Student: The target is bacterial leucyl/phenylalanyl-tRNA--protein transferase: MARKRSETLDPLLVLNAYAQGIFPMADEDGQIRWYAPDPRAILEHANLRVSRSLRSTIRKRRYEIRMDTSFEQVMRACGARSETWINEEFIQTYTLLHQSGHAHSVEAWQGKHMVGGLYGVTIGGAFMGESMFSTASDASKVCLVALVEHLQARGYTLHDTQFTTPHLLTLGVSEIPRSLYEQRLRHAIMLPCQWSD
The starting nanobody, numbered sequentially along its chain, is: QVQLQESGGGLVQAGGSLRLSCAASGSISGLIIMTWYRQAPGKQREWVATMLFLDLTYYASSVEGRFTLSRDNAKNTVYLQMNSLKPEDTAVYYCNLKVYGKNYWGQGTQVTVSS

Modelled complex:
């Protein structure tokens, strides 16, 4: 008897889901589940909180910020935690999204070492932040500040974070009703935003 | 490099129909976003309709129910079928295609709807 394989996470299916306010995660048993939380977490860029210490780190240029130079490595670093939803199937699918221009990474470097990063999916003027990691003080937060500046400069109008966490709340993330999220998403996805020239 | 060619514009009486075409050099199947915009004289460019990933379609409220997006992958072409045209639909219509993270624009095609 041939063993049934889990359904491959199709890039087109994933993008269609994001466009409708739905996103995938693997649960503890490795099954893909699709979520549309109510309320939905977002970052209003005017509400981004930058602590005094974070501002000092940025001013000192402790980290070199790069975008899109190591997308797969960012995902692997985010997934290095045990029992994480970021498995090999997710990494392969989201790398294809990245290669097609629908997913991006922001990376913090010290010399040859990537010490922090984040990645997310883009459709039109929407950025769906997926995960971030840090191995040096404030490295992921420096990436987030750089991301916000980039999204603002490029005319993005919606910054999705799916769920809140205590960490995200300290950065200014808030929740909105799902119906309002969906309304804002429809407006954002029609915009011709472009991540880079 | 992608190049876009719009066609199908012209002069039509109110209540009539036109079908606009946006033909792309190269493949347009897969992970792409195609959008029609229009711009009337003296007005800002406005969004008309978007086809996401060749599956999902969205329309501005002013055209919903009258305009329909469709595609022909064999011809690398996306169509905007415009029915029940009104003088308010008079504009230059622009095709935008986003592929591999880049936006490509056509030069536009004129649609004129006479009363």
């Amino acid at each position: 008897m041939a063993r049934k394989r889990s359904e491959t996470l199709d890039p087109l299916l994933v993008l269609n889901a994001y466009a409708q306010g739905i996103f995938p995660m693997a649960d503890e048993d490795g099954q893909i589940r699709w979520y549309a939380p109510d309320p939905r977490a977002i970052l209003e860029h005017a509400n981004l909180r930058v602590s005094r210490s974070l501002r000092s780190t940025i001013r000192k240029r402790r980290y070199e910020i790069r975008m899109d130079t190591s997308f797969e490595q960012v995902m692997r670093a985010c997934g290095a935690r045990s029992e994480t939803w970021i498995n090999e199937e997710f990494i392969q699918t989201y790398t294809l999204l990245h290669q097609s221009g629908h997913a991006h990474s922001v990376e913090a470097w010290q010399g040859k070492h990537m010490v922090g990063g984040l990645y997310g999916v883009t459709i039109g003027g929407a950025f769906m932040g997926e995960s971030m990691f840090s191995t040096a003080s404030d490295a992921s937060k420096v990436c987030l500040v750089a991301l916000v500046e980039h999204l603002q400069a490029r005319g993005y109008t919606l910054h999705d974070t799916q769920f809140t966490t205590p960490h995200l709340l300290t950065l200014g993330v808030s929740e909105i009703p799902r119906s309002l999220y969906e309304q804002r998403l429809r407006h954002a996805i029609m915009l011709p935003c472009q991540w880079s020239d | 490099q992608v190049q876009l060619q719009e066609s199908g514009g012209g002069l039509v009486q109110a209540g009539g129909s036109l079908r606009l075409s946006c033909a792309a050099s190269g493949s347009i199947s897969g992970l792409i976003i195609m959008t029609w915009y229009r711009q009337a004289p003296g007005k800002q460019r406005e969004w008309v309709a978007t086809m996401l990933f060749l599956d999902l379609t969205y329309y501005a409220s002013s055209v919903e129910g009258r305009f329909t997006l469709s595609r022909d992958n064999a011809k690398n072409t996306v169509y905007l079928q415009m029915n029940s045209l009104k003088p308010e639909d008079t504009a230059v219509y622009y095709c935008n295609l986003k592929v591999y993270g880049k936006n490509y624009w056509g030069q536009g095609t004129q649609v004129t709807v006479s009363s």

Tutor: All structures and binding effects here are model predictions, so experiments might show something different.

Student: What does L56E do in the binder's CDR2?

Tutor: Predicted binding is greatly reduced. Leu56 rests against the target's Asn16 and Gln20, while the glutamate variant cannot be placed reliably. Putting a charge against those neutral residues may be costly. The starting design remains our template.

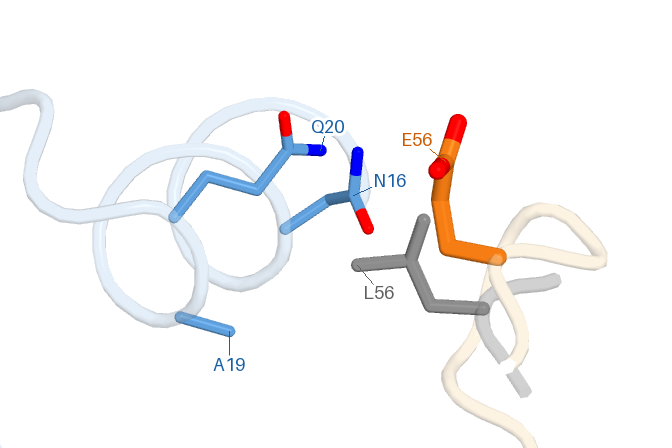
L56E near target Asn16, Ala19 and Gln20, with the old side chain gray, the new one orange and target residues blue. The close-ups each come from a single predicted structure, whose polar contacts are dashed; some don't hold up in repeat predictions, and the text doesn't count them.

Student: And L52F, in the same loop?

Tutor: That leaves predicted binding essentially unchanged. Leucine touches target Ile189, and phenylalanine also reaches Ala19 and Ile123. New hydrogen bonds form nearby, but binder Phe53 loses target His102 and Ile123, and binder Tyr37 loses Pro192. The gains and losses may cancel, and Leu52 stays.

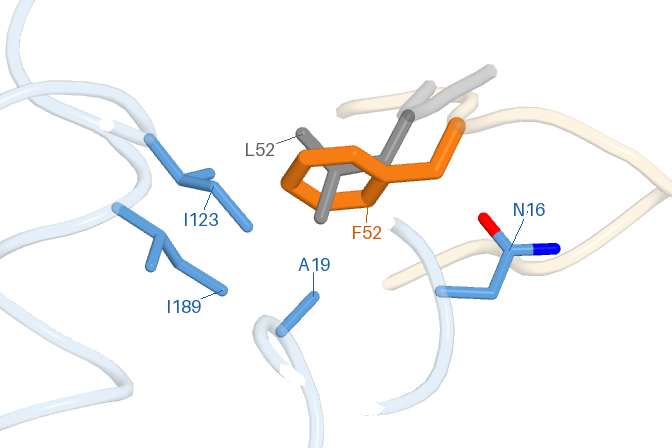
L52F with target Asn16, Ala19, Ile123 and Ile189.

Student: What about L31N together with F53L?

Tutor: Predicted binding is sharply reduced, and the pose becomes uncertain. Binder Leu31, in CDR1, and Phe53 both cover target Leu12 and Leu15. A polar asparagine and a smaller leucine probably cover that hydrophobic patch poorly, though neither can be blamed individually.

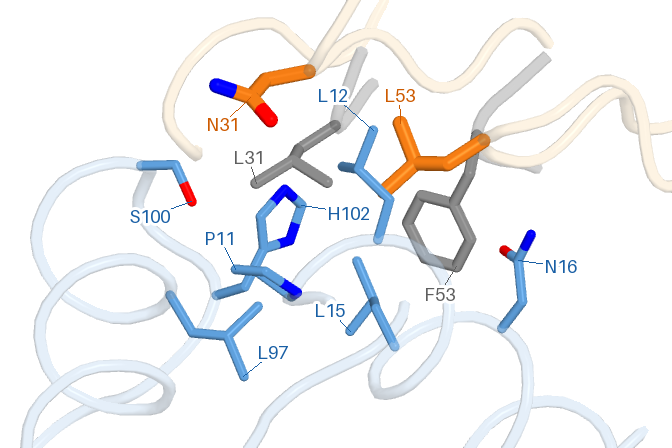
L31N and F53L near target Leu12, Leu15, Asn16, Ser100 and His102.

Student: How does V99N in CDR3 fare?

Tutor: It improves predicted binding and becomes the template. Neither valine nor asparagine makes a lasting contact with the target, so the contacts don't explain the gain.

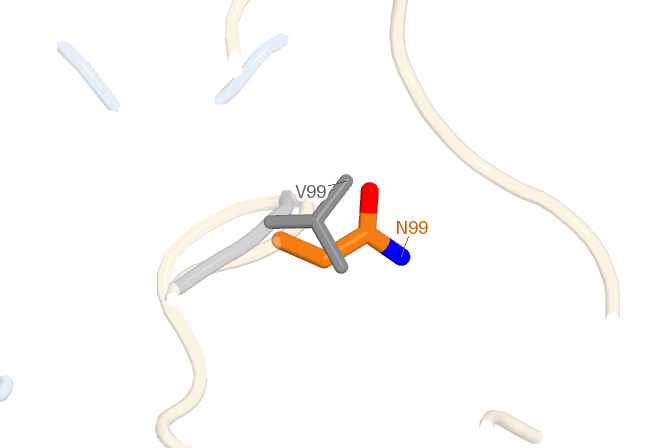
V99N, with no target residue close enough to draw.

Student: What happens with T50W in CDR2?

Tutor: Predicted binding is heavily reduced. Thr50 only grazes target Met190, and the tryptophan variant has no dependable pose. There may be too little room for so large a ring system, so threonine stays.

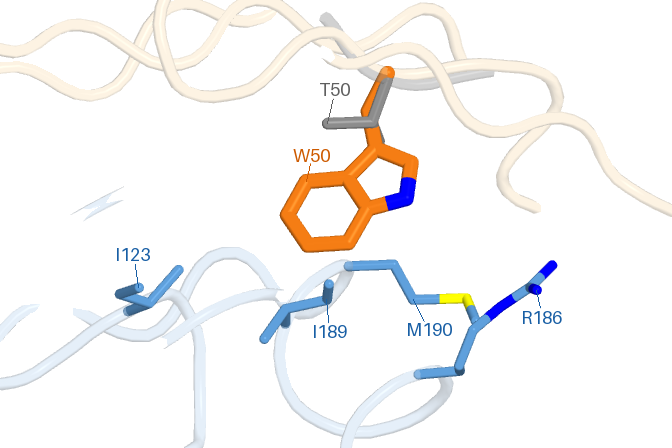
T50W laid onto the earlier pose, with target Ile123, Arg186, Ile189 and Met190.

Student: And K98A with K102R, both in CDR3?

Tutor: The pair greatly reduces predicted binding and leaves the placement in doubt. In the template, Lys98 hydrogen-bonds to the backbone of target Cys193, and Lys102 lies against Gln194. Alanine can neither make that bond nor fill the space, which may matter, but arginine could also contribute.

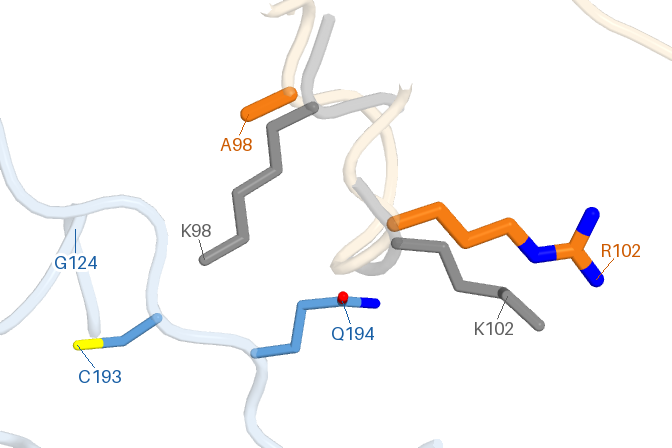
K98A and K102R with target Gly124, Cys193 and Gln194.

Student: What about Y58I in CDR2?

Tutor: Predicted binding is much reduced, with no trustworthy pose. Tyr58 lies against target Arg186 and Ile189. Isoleucine is hydrophobic too, but probably cannot replace a broad ring spanning both.

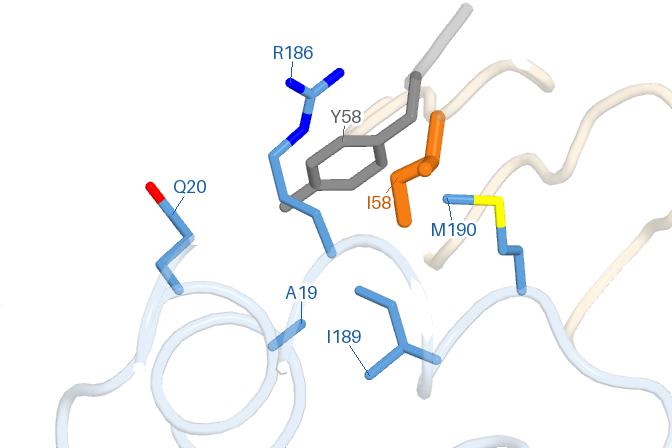
Y58I near target Arg186, Ile189 and Met190.

Student: Back at position 56, what does L56W do?

Tutor: It strongly reduces predicted binding, again without a reliable pose. Tryptophan may crowd the target helix where leucine meets Asn16 and Gln20. Together with the glutamate result, this suggests the site suits a medium-sized, uncharged side chain.

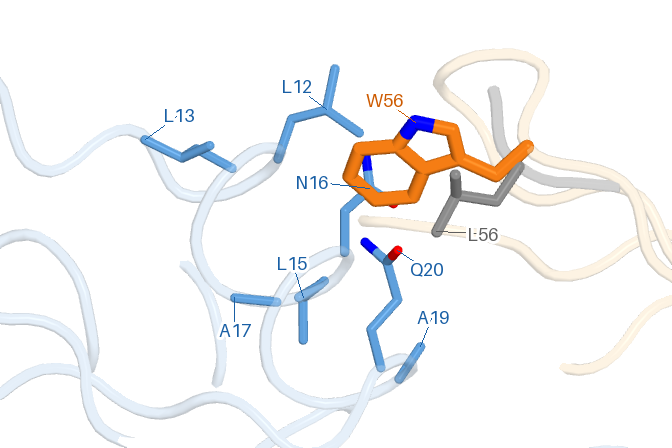
L56W laid onto the earlier pose, near target Asn16, Ala19 and Gln20.

Student: And L31F in CDR1?

Tutor: Predicted binding is greatly improved. Phenylalanine keeps leucine's contacts with target Leu12 and Leu15 and its backbone hydrogen bond to His102, while adding Pro11 and Ser100. The ring probably fills this largely hydrophobic patch better. CDR2 also adjusts: binder Leu54 reaches Leu12, and Phe53 gains a backbone hydrogen bond to Asn16, which Asp55 and Leu56 release. This is the new template.

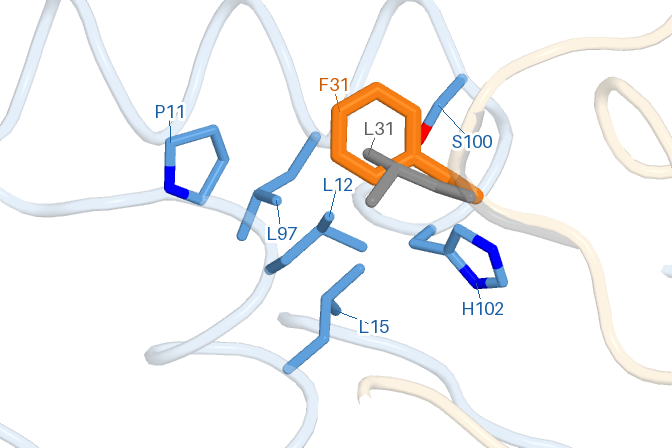
L31F with target Pro11, Leu12, Leu15, Ser100 and His102.

Student: What if L52F is combined with Y100F in CDR3?

Tutor: Together they reduce predicted binding by a wide margin. Phe52 again extends from target Ile189 to Ala19 and Ile123, while binder Phe53 loses Ile123 and Leu54 loses Asn16. Phe100 touches target Ser100, as tyrosine does. The rings at 52 and 53 may compete for space, but this variant cannot apportion the loss.

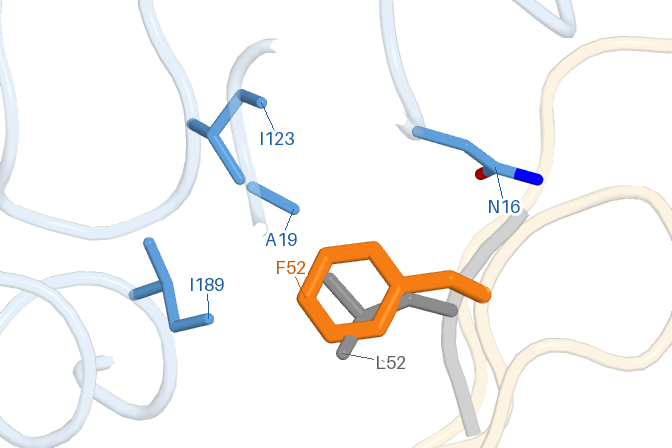
L52F with target Asn16, Ala19, Ile123 and Ile189.

Student: And Y100F alone?

Tutor: Predicted binding is reduced, though less than with the pair, suggesting that Phe52 adds a cost in that setting. Either ring at 100 sits against target Ser100, so the contacts don't show why losing the hydroxyl matters. The template stands.

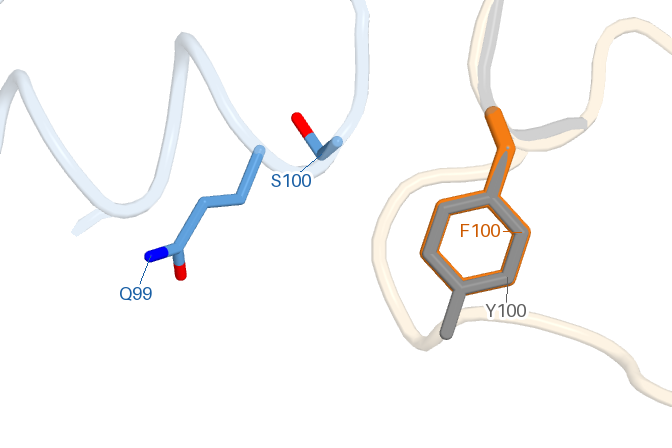
Y100F with target Gln99 and Ser100.

Student: What about K98F together with Y100F?

Tutor: This combination improves predicted binding, and both mutations enter the template. Phe98 trades lysine's hydrogen bond to target Cys193 for contact with Gly101 and His102, while binder Asn103 picks up a bond to the Cys193 backbone. Phe100 stays against Ser100. Since Y100F alone is unfavorable, the gain points to K98F, whose ring probably fits well against that target loop.

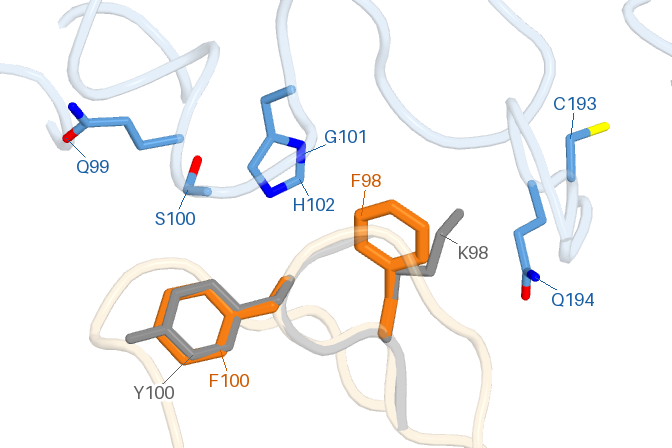
K98F and Y100F near target Ser100, Gly101, His102 and Cys193.

Student: How does Y58D fare?

Tutor: Predicted binding is severely reduced, and the pose is unreliable. Aspartate could in principle pair with target Arg186, but it is short and offers little to Ile189. As with isoleucine, losing the tyrosine ring seems the likely problem.

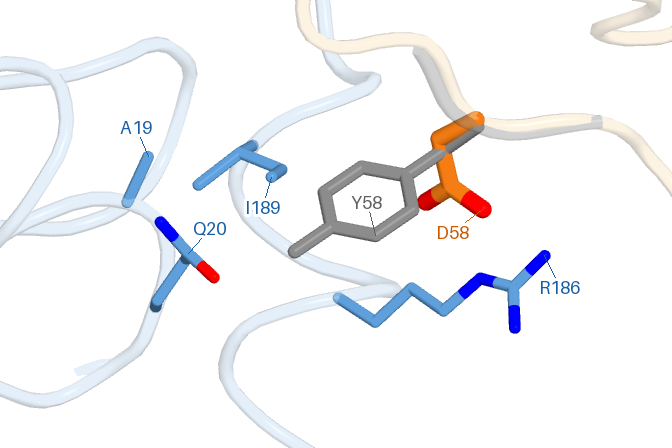
Y58D laid onto the earlier pose, with target Ala19, Gln20, Arg186 and Ile189.

Student: And F98Q with K102R?

Tutor: They reduce predicted binding. Gln98 gives up the ring's contacts with target Gly101 and His102 and only brushes Gly124, Leu191, Pro192 and Cys193. Arg102 keeps lysine's hydrogen bond to the Asp197 backbone but leans on Asp197 instead of Gln194. The missing ring is a plausible cause, though the two effects cannot be separated. Neither mutation is kept.

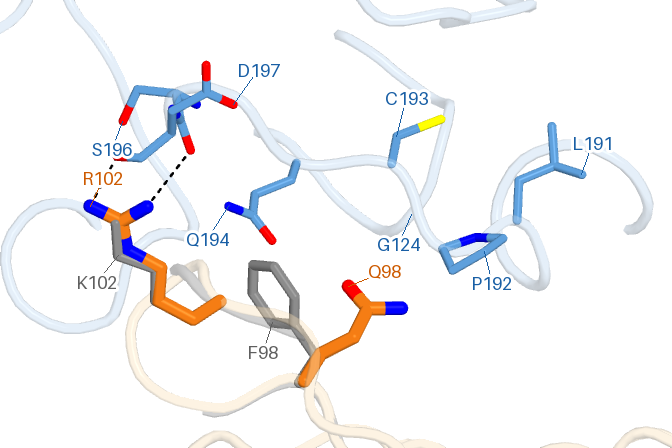
F98Q and K102R near target Gly124, Pro192, Cys193, Gln194 and Asp197.

Student: What does G30S do in CDR1?

Tutor: Predicted binding is about the same. Glycine and serine both just skim target Leu12, so a small side chain seems to matter little here. Gly30 stays.

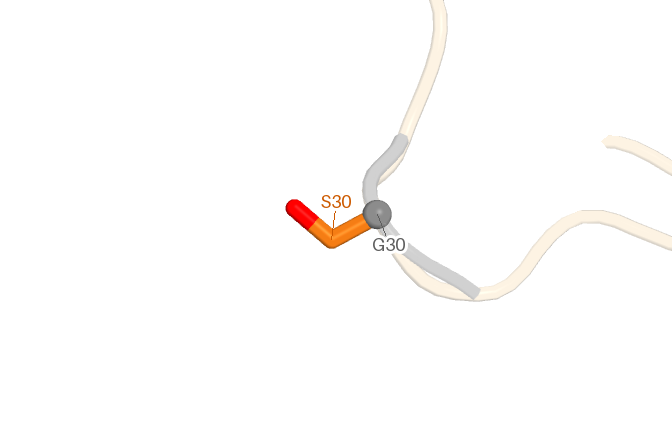
G30S, with no target residue close enough to draw.

Student: And I33V, in the same loop?

Tutor: It makes no real difference to predicted binding. Isoleucine rests on target His102 and the shorter valine only just reaches it, suggesting that this contact contributes little. Ile33 stays.

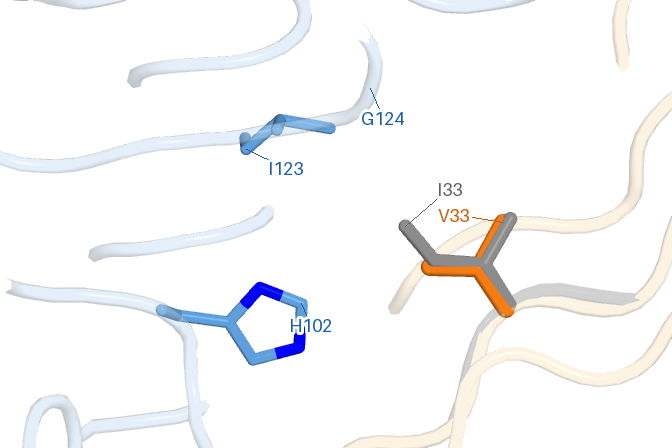
I33V with target His102, Ile123 and Gly124.

Student: Which design is best overall?

Tutor: The template carrying L31F, K98F, V99N and Y100F, whose predicted binding is greatly improved over the start, with a confidently modelled interface: QVQLQESGGGLVQAGGSLRLSCAASGSISGFIIMTWYRQAPGKQREWVATMLFLDLTYYASSVEGRFTLSRDNAKNTVYLQMNSLKPEDTAVYYCNLFNFGKNYWGQGTQVTVSS

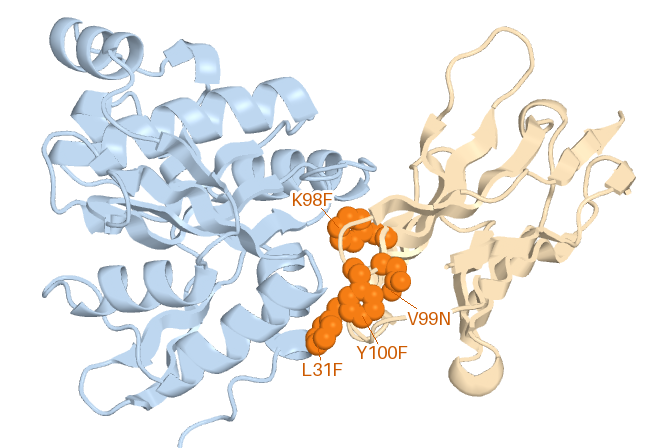
The final complex, with the target pale blue, the binder pale orange and side chains that differ from the start as orange spheres.

Student: So what does this target want from a binder?

Tutor: The predictions favor aromatic rings in three areas: binder Phe31 and Phe53 over target Leu12 and Leu15, Phe98 against Gly101 and His102, and Tyr58 across Arg186 and Ile189. Leucine suits binder position 56, beside target Gln20, and suffices at 52. Asparagine is favored at 99 for unclear reasons, while Phe100 is carried along without a demonstrated benefit.

Along the target's C-terminal stretch, binder Tyr37, Lys102 and Asn103 supply modelled hydrogen bonds to the backbone, and framework Trp47 and Trp105 cover Met190 and Pro192. Of these, only Lys102 is varied, and never alone.

The predictions argue against tryptophan at 50 or 56, glutamate at 56, losing the ring at 58, and shrinking 31 and 53 together. Extra bulk appears to help only where the target has room for it.